Biochemist: Our target is an mRNA interferase from Paenibacillaceae, one of a family of toxins that cut RNA. The sequence may be one domain of the protein.
Target sequence: MAQIIDWLQTERTIQRGELYLCDLPAERGSVQSKYRPVIILQNNTGNRHSPTTLIAPLTRQNKPLPTHVHLREGIAGLLYDSHVLCEQIRTIDKSCLAKYIGKIDFDTEEFRNIEKSILISLGFK
The binder is a 79-residue helical miniprotein.
Starting design: QNRRPLSDDEREEYDDIVQAFAAAERRGELSPAEQVALGAAIAIRDGEFEDLSQAFFRFMARDSDRNERRLLAAYLRNQ

Here is the predicted structure of the unmutated complex.
């Protein structure tokens, strides 16, 4: 039973703006889950009280869309240029979160761009 | 038979795992077992393929069993 996810599960109280390695559940047509970096988007009241949280995944592949936000290598512990896929926001069980990577502060341009891209994804003006 | 290249998807996943552990290492937050696992991940990523790489990949991706983890740990202690 003792799996690597049990070793990687964070003991931290998760907070909005943090990046984690995450065991994302398999999508339809996929036979295996995949570890990917994610950013925590849920408000901290929800993060304290819910068994679930809201995330968006990161990818190193650059496919320019208004809902993708570039994070330069070096930001928040990232070793590679990465892109937040804000249109892929989803709910996960907190048990899917593994190693903490780092945090993007709320008062940065990067986080503001993520918020804007989420609004675009949800059809807000 | 001893060598099999990682696919692009496998390599990307190893890179993301290594990234997370390296960030924790810089903060002094890795356990000794995790430090060993990080060293193995780097070695496997930087090679082409070893039979051990498949066991380690499954271990990191929650697809390993207890015997595979024990074998990997024993291998790493003998490096």
């Amino acid at each position: 039973m003792a799996q690597i996810i049990d070793w990687l599960q964070t003991e931290r109280t998760i907070q909005r703006g943090e990046l984690y390695l995450c065991d994302l559940p398999a999508e339809r047509g996929s036979v295996q889950s995949k570890y990917r970096p994610v950013i925590i988007l849920q408000n901290n009241t929800g993060n304290r009280h819910s068994p679930t949280t809201l995330i968006a995944p990161l990818t190193r592949q650059n496919k320019p869309l208004p809902t993708h936000v570039h994070l330069r290598e070096g930001i928040a512990g990232l070793l590679y240029d990465s892109h937040v896929l804000c249109e892929q926001i989803r709910t996960i069980d907190k048990s899917c979160l593994a190693k903490y990577i780092g945090k993007i502060d709320f008062d940065t341009e990067e986080f503001r761009n993520i918020e804007k891209s989420i609004l675009i994804s949800l059809g807000f003006k | 038979q001893n060598r099999r290249p990682l696919s692009d998807d496998e390599r990307e996943e190893y890179d993301d795992i290594v990234q997370a552990f390296a960030a924790a290492e810089r903060r002094g937050e890795l356990s000794p077992a995790e430090q060993v696992a990080l060293g193995a991940a780097i070695a496997i990523r930087d090679g082409e393929f070893e039979d051990l790489s498949q066991a380690f990949f499954r271990f990191m991706a929650r697809d390993s069993d207890r015997n595979e983890r024990r074998l990997l740990a024993a291998y790493l202690r003998n490096q």
How does it sit?

Structural biologist: Mostly through its first helix. The binder's I17 and A20 rest on the target's L21, with Y35 beside I17 and I101 beside A20. Around that greasy strip, binder D9 and D15 form salt bridges with target K34 and R60, and binder E34, on helix 2, pairs with target K99. Binder Q19 and R27 hydrogen-bond to the target's backbone, at L79 and at Y100 and I101. All of this is modelled: structures and outcomes alike are computer estimates drawn from predicted interfaces, and nobody has measured binding.

Biochemist: The first step is E13N. On helix 1, E13 packs against target K34 and Y35 and hydrogen-bonds to the backbone of Y35. Any binding benefit from the substitution?

Structural biologist: No predicted benefit, and no harm. It ranks about level, so the incumbent keeps E13. N13 hydrogen-bonds to the backbone of both S33 and Y35 but loses the packing. The pose shifts, and binder M60 now packs on Y35. Perhaps the new polar contacts offset the lost ones.

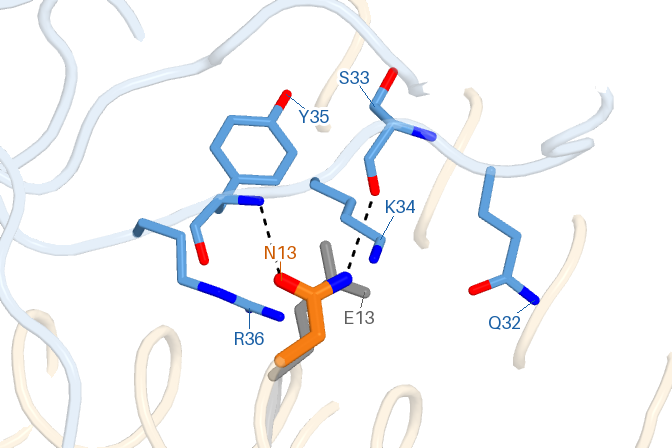
Close-up of E13N, with the old side chain in gray, the new one in orange, and target residues Q32, S33, K34, Y35 and R36 in blue. Only one of the repeated predictions is pictured each time, with dashes for its possible hydrogen bonds; the text counts only contacts that most of the models share.

Biochemist: The same position again, now E13F. The glutamate's packing and its hydrogen bond at Y35 are both at stake. Is the variant a stronger or weaker binder than the incumbent?

Structural biologist: Weaker, by prediction, so E13 stays. The model finds no placement for F13 that it can trust, so there are no new contacts to read. A likely factor is that phenylalanine's side chain can't hydrogen-bond, whereas glutamate's and asparagine's can.

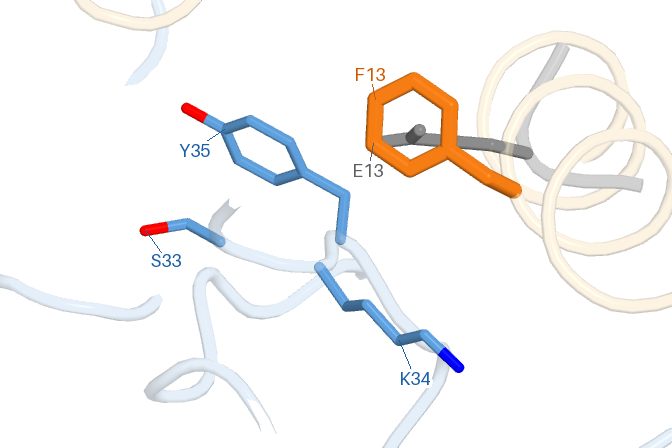
Close-up of E13F, with target residues S33, K34 and Y35.

Biochemist: Next is R27T, near the end of helix 1. R27 packs on target Y100 and hydrogen-bonds to the backbone of Y100 and I101. After the substitution, how well does this binder bind?

Structural biologist: Probably less well than before, so R27 is kept. The prediction gives no dependable position for T27. Threonine is much shorter than arginine and carries no charge, so it probably can't replace both the packing and the hydrogen bonds.

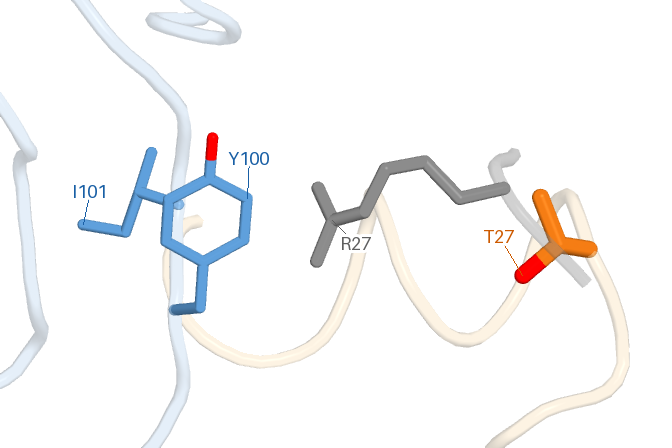
Close-up of R27T, the variant laid onto the earlier design's pose, with target residues Y100 and I101.

Biochemist: Now E29D, in the loop after helix 1. E29 only grazes target R12 and K99. Does the shorter acid bring any benefit?

Structural biologist: Yes, a predicted benefit, and D29 joins the incumbent. The backbone of D29 hydrogen-bonds to K99, the pose shifts, and binder M60 packs on Y35. The acid is kept but shortened, which may let the loop settle differently. The contacts don't show how much each change contributes.

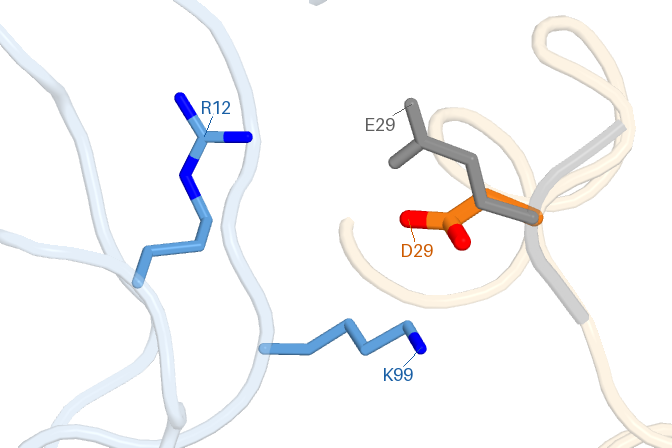
Close-up of E29D, with target residues R12 and K99.

Biochemist: One residue along is L30K. L30 lies in the same loop and has only slight contact with target K99. Is the lysine variant stronger or weaker than the incumbent?

Structural biologist: Much weaker, according to the prediction, so L30 remains. K30 has no reliably modelled contacts. The substitution puts a positive charge near the target's own lysine, and repulsion between the two is a plausible reason.

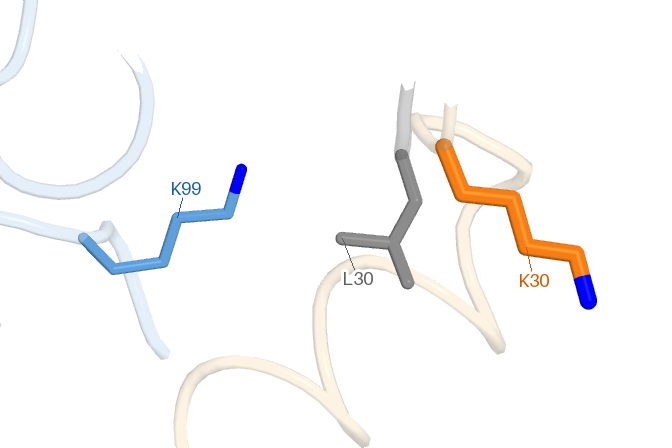
Close-up of L30K, with target residue K99.

Biochemist: Back on helix 1, the step is E12W. E12 lightly brushes target T59, R60 and Q61. How well does the binder bind afterwards?

Structural biologist: Probably much better than before, so W12 is carried forward along with D29. W12 packs on R60 and Q61. The pose shifts, and binder R27 loses its hydrogen bond to the backbone of I101, yet the overall prediction still rises sharply. The likely gain is a broad aromatic surface where the glutamate made little contact.

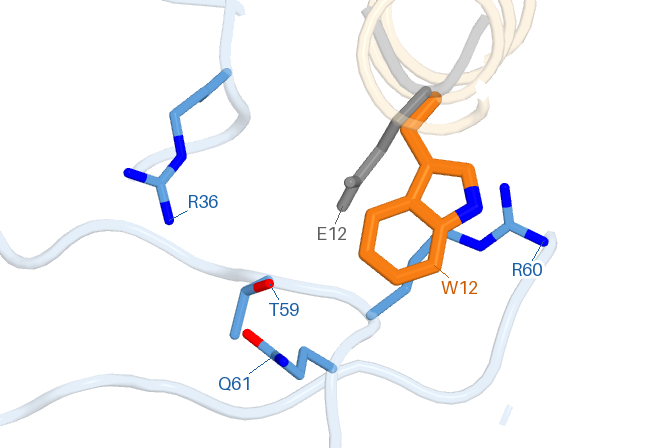
Close-up of E12W, with target residues R36, T59, R60 and Q61.

Biochemist: A33G comes next, on helix 2. In the incumbent, A33 has no lasting contact with the target. Any benefit from removing its methyl group?

Structural biologist: None. It's a predicted liability, and a large one, so A33 stays. G33 can't be placed with confidence. With no target contact to lose, the interface doesn't explain the drop. Glycine does tend to loosen helices, so the harm may lie within the binder.

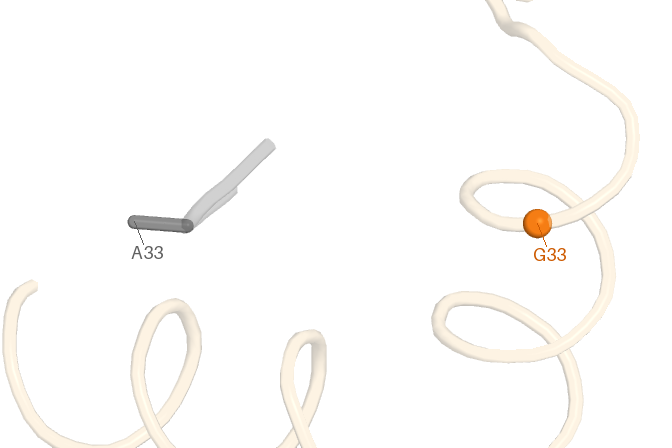
Close-up of A33G, the variant laid onto the earlier design's pose, with no target residue close enough to be drawn.

Biochemist: Then I17T, in the middle of helix 1. I17 packs against target L21 and Y35. Stronger or weaker than the incumbent?

Structural biologist: Far weaker, the model suggests, so I17 is retained. No trustworthy pose emerges for T17. Threonine is smaller and more polar than isoleucine, so it probably fills this greasy spot poorly.

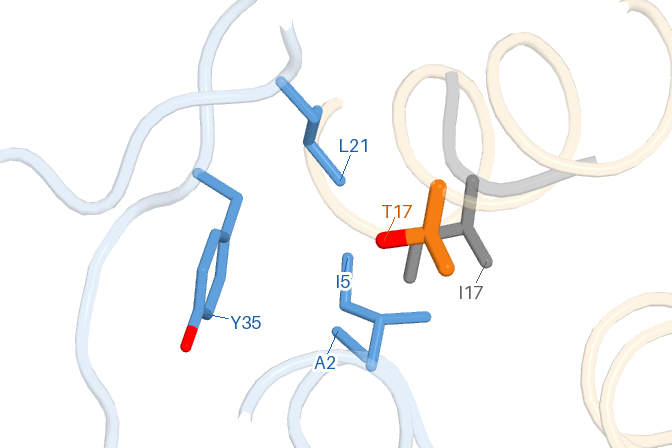
Close-up of I17T, with target residues A2, I5, L21 and Y35.

Biochemist: Position 13 returns with E13D. The glutamate still packs on target K34 and Y35 and hydrogen-bonds to the backbone of Y35. Aspartate keeps the charge on a shorter side chain. How well does that version bind?

Structural biologist: Probably far less well than before, so E13 holds its place. The contacts of D13 can't be read with confidence. Negative charge alone evidently isn't enough in the prediction. Shorter reach is tempting as a reason, but asparagine is just as short and ranked level, albeit in an earlier incumbent. The contacts don't settle it.

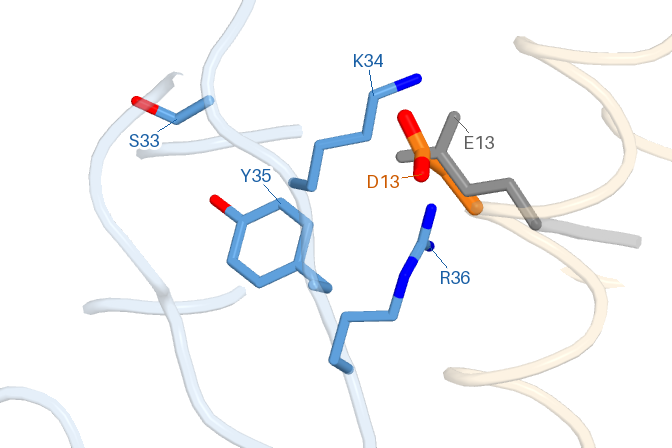
Close-up of E13D, with target residues S33, K34, Y35 and R36.

Biochemist: D9M is next, near the start of helix 1. D9 had a salt bridge with target K34 in the starting design, but in the incumbent it merely skims that lysine. Any benefit from methionine?

Structural biologist: None. It's a serious liability by prediction, and D9 stays. M9 gets no firm placement. The substitution removes a negative charge near a target lysine, which may matter even without a close contact, though such a light touch hardly accounts for so large a drop.

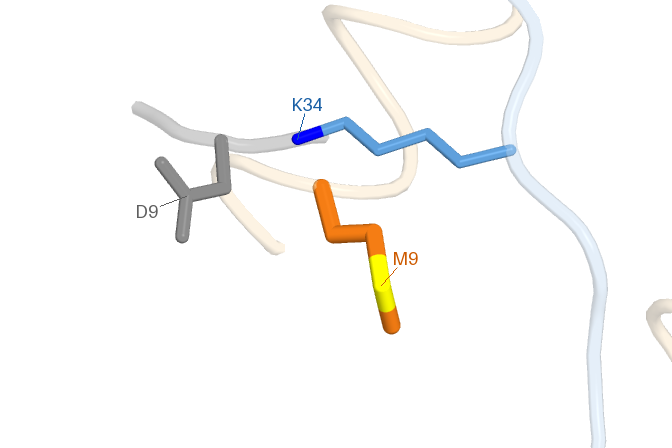
Close-up of D9M, the variant laid onto the earlier design's pose, with target residue K34.

Biochemist: Moving to helix 3, the step is A61R. A61 barely meets target Y35. Is the arginine variant a stronger or weaker binder?

Structural biologist: Stronger, as predicted, so R61 joins D29 and W12 in the incumbent. R61 forms a salt bridge with target D23 and hydrogen-bonds to S33, at both its side chain and its backbone. The pose shifts too: binder R27 regains its hydrogen bond to the backbone of I101, and D29 gains a salt bridge with K99. A long, positive side chain suits an acidic neighbor, though those other gains may also contribute.

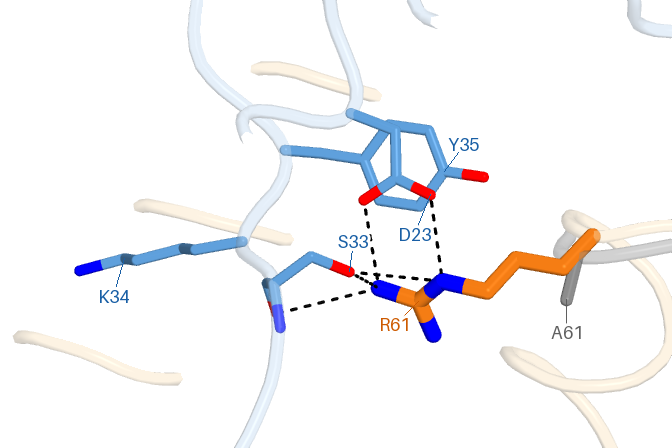
Close-up of A61R, with target residues D23, S33, K34 and Y35.

Biochemist: A33G is tried again on this new incumbent, where A33 now packs on target I4 and W7. After the substitution, how well does the binder bind?

Structural biologist: Probably less well than before, so the alanine remains. G33 makes no lasting contact with the target. Here the loss is visible: glycine has no side chain to rest on I4 and W7.

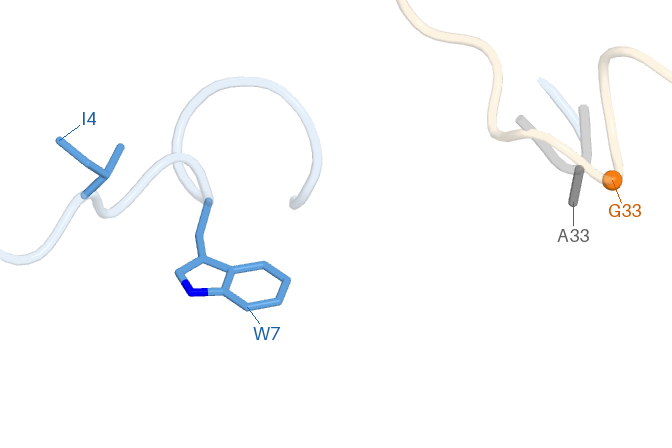
Close-up of A33G in the newer incumbent, with target residues I4 and W7.

Biochemist: Q19Y returns us to helix 1. Q19 packs on target L78, L79 and Y80 and hydrogen-bonds to the backbone of L79. Does tyrosine offer any benefit?

Structural biologist: No, it's a large predicted liability, and Q19 is kept. The model can't settle Y19 into a believable position. Tyrosine is bulkier and lacks glutamine's amide, so it may neither fit the space nor replace the hydrogen bond.

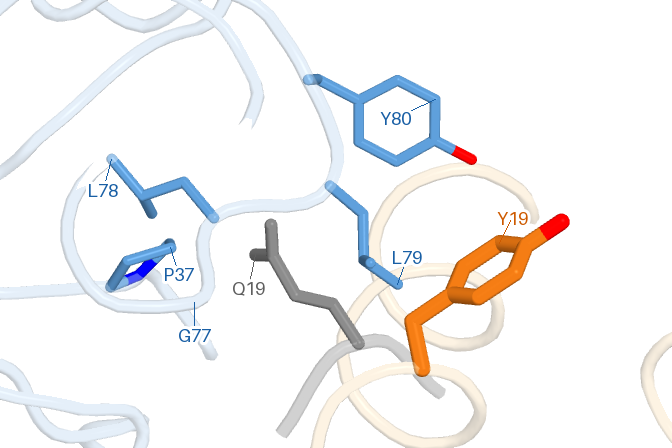
Close-up of Q19Y, with target residues P37, G77, L78, L79 and Y80.

Biochemist: W12E restores the original residue at position 12, with D29 and R61 still in place. W12 packs on target R60 and Q61. Stronger or weaker?

Structural biologist: Weaker, in the model's estimate, so W12 stays. E12 hydrogen-bonds to the backbone of R60, and binder R62 now packs on target L8. Those contacts apparently don't make up for the lost aromatic packing.

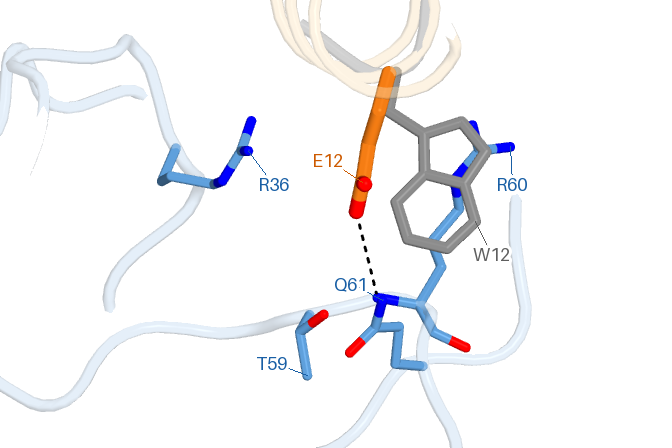
Close-up of W12E, with target residues R36, T59, R60 and Q61.

Biochemist: S31W is in the loop before helix 2. S31 has only a glancing contact with target W7. How well does the binder bind with a tryptophan there?

Structural biologist: Probably much less well than before, so S31 remains. W31 finds no stable partner on the target. The pose shifts, and R27 loses its packing on Y100 and its hydrogen bonds to the backbone of Y100 and I101. The added bulk may be pushing the binder out of place.

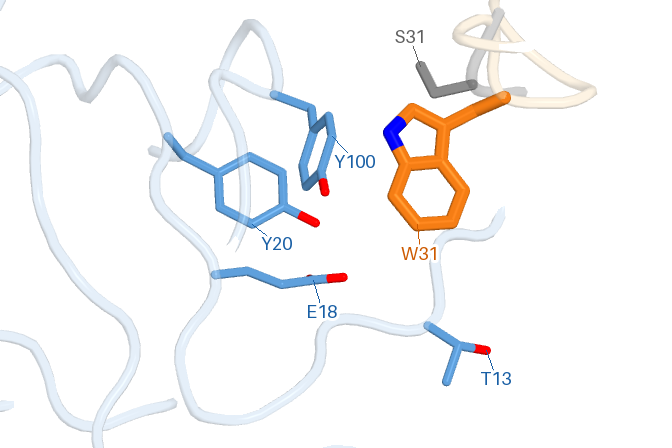
Close-up of S31W, the old binder laid onto the new pose, with target residues T13, E18, Y20 and Y100.

Biochemist: R69E, on helix 4, reverses a charge. R69 just reaches target I4. Any benefit?

Structural biologist: None. It's a predicted liability, and R69 is kept. E69 has no steady contact. Elsewhere, R27 loses its hydrogen bond to the backbone of I101, and D29 loses its salt bridge with K99. Why a change at position 69 would disturb those contacts isn't clear from the model.

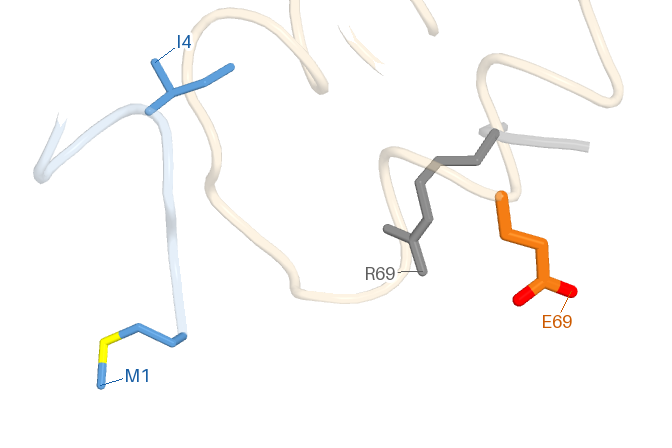
Close-up of R69E, with target residues M1 and I4.

Biochemist: So which design ends up as the overall best?

Structural biologist: The one carrying E12W, E29D and A61R, predicted to bind far better than the starting design.
Final design: QNRRPLSDDERWEYDDIVQAFAAAERRGDLSPAEQVALGAAIAIRDGEFEDLSQAFFRFMRRDSDRNERRLLAAYLRNQ

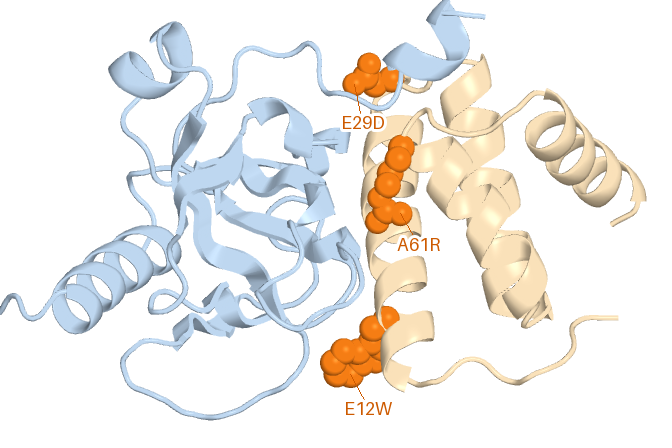
The whole final complex, with the target in pale blue, the binder in pale orange, and the side chains that differ from the start as orange spheres.

Biochemist: What, then, does this target want from a binder?

Structural biologist: The predictions favor a first helix with a greasy center and polar edges. Position 17 needs a greasy side chain such as isoleucine against L21 and Y35. Position 12 favors a broad aromatic over R60 and Q61, with tryptophan beating glutamate in both comparisons. Glutamine suits position 19, and arginine suits 27, where it reaches the backbone of Y100 and I101. At 13, keep glutamate; asparagine looked equivalent in the starting design, but phenylalanine and aspartate did worse.

Biochemist: And beyond that helix?

Structural biologist: Match the target's charges. Arginine at 61 can meet D23 and S33, and aspartate at 29 can meet K99, although the pose shifted with both substitutions, so the credit may be shared. Keep alanine at 33, where it can rest on I4 and W7. The predictions warn against a positive charge at 30 near K99, bulk at 31, glycine at 33, and losing the acid at 9 or the arginine at 69, though the reasons for those last two remain uncertain.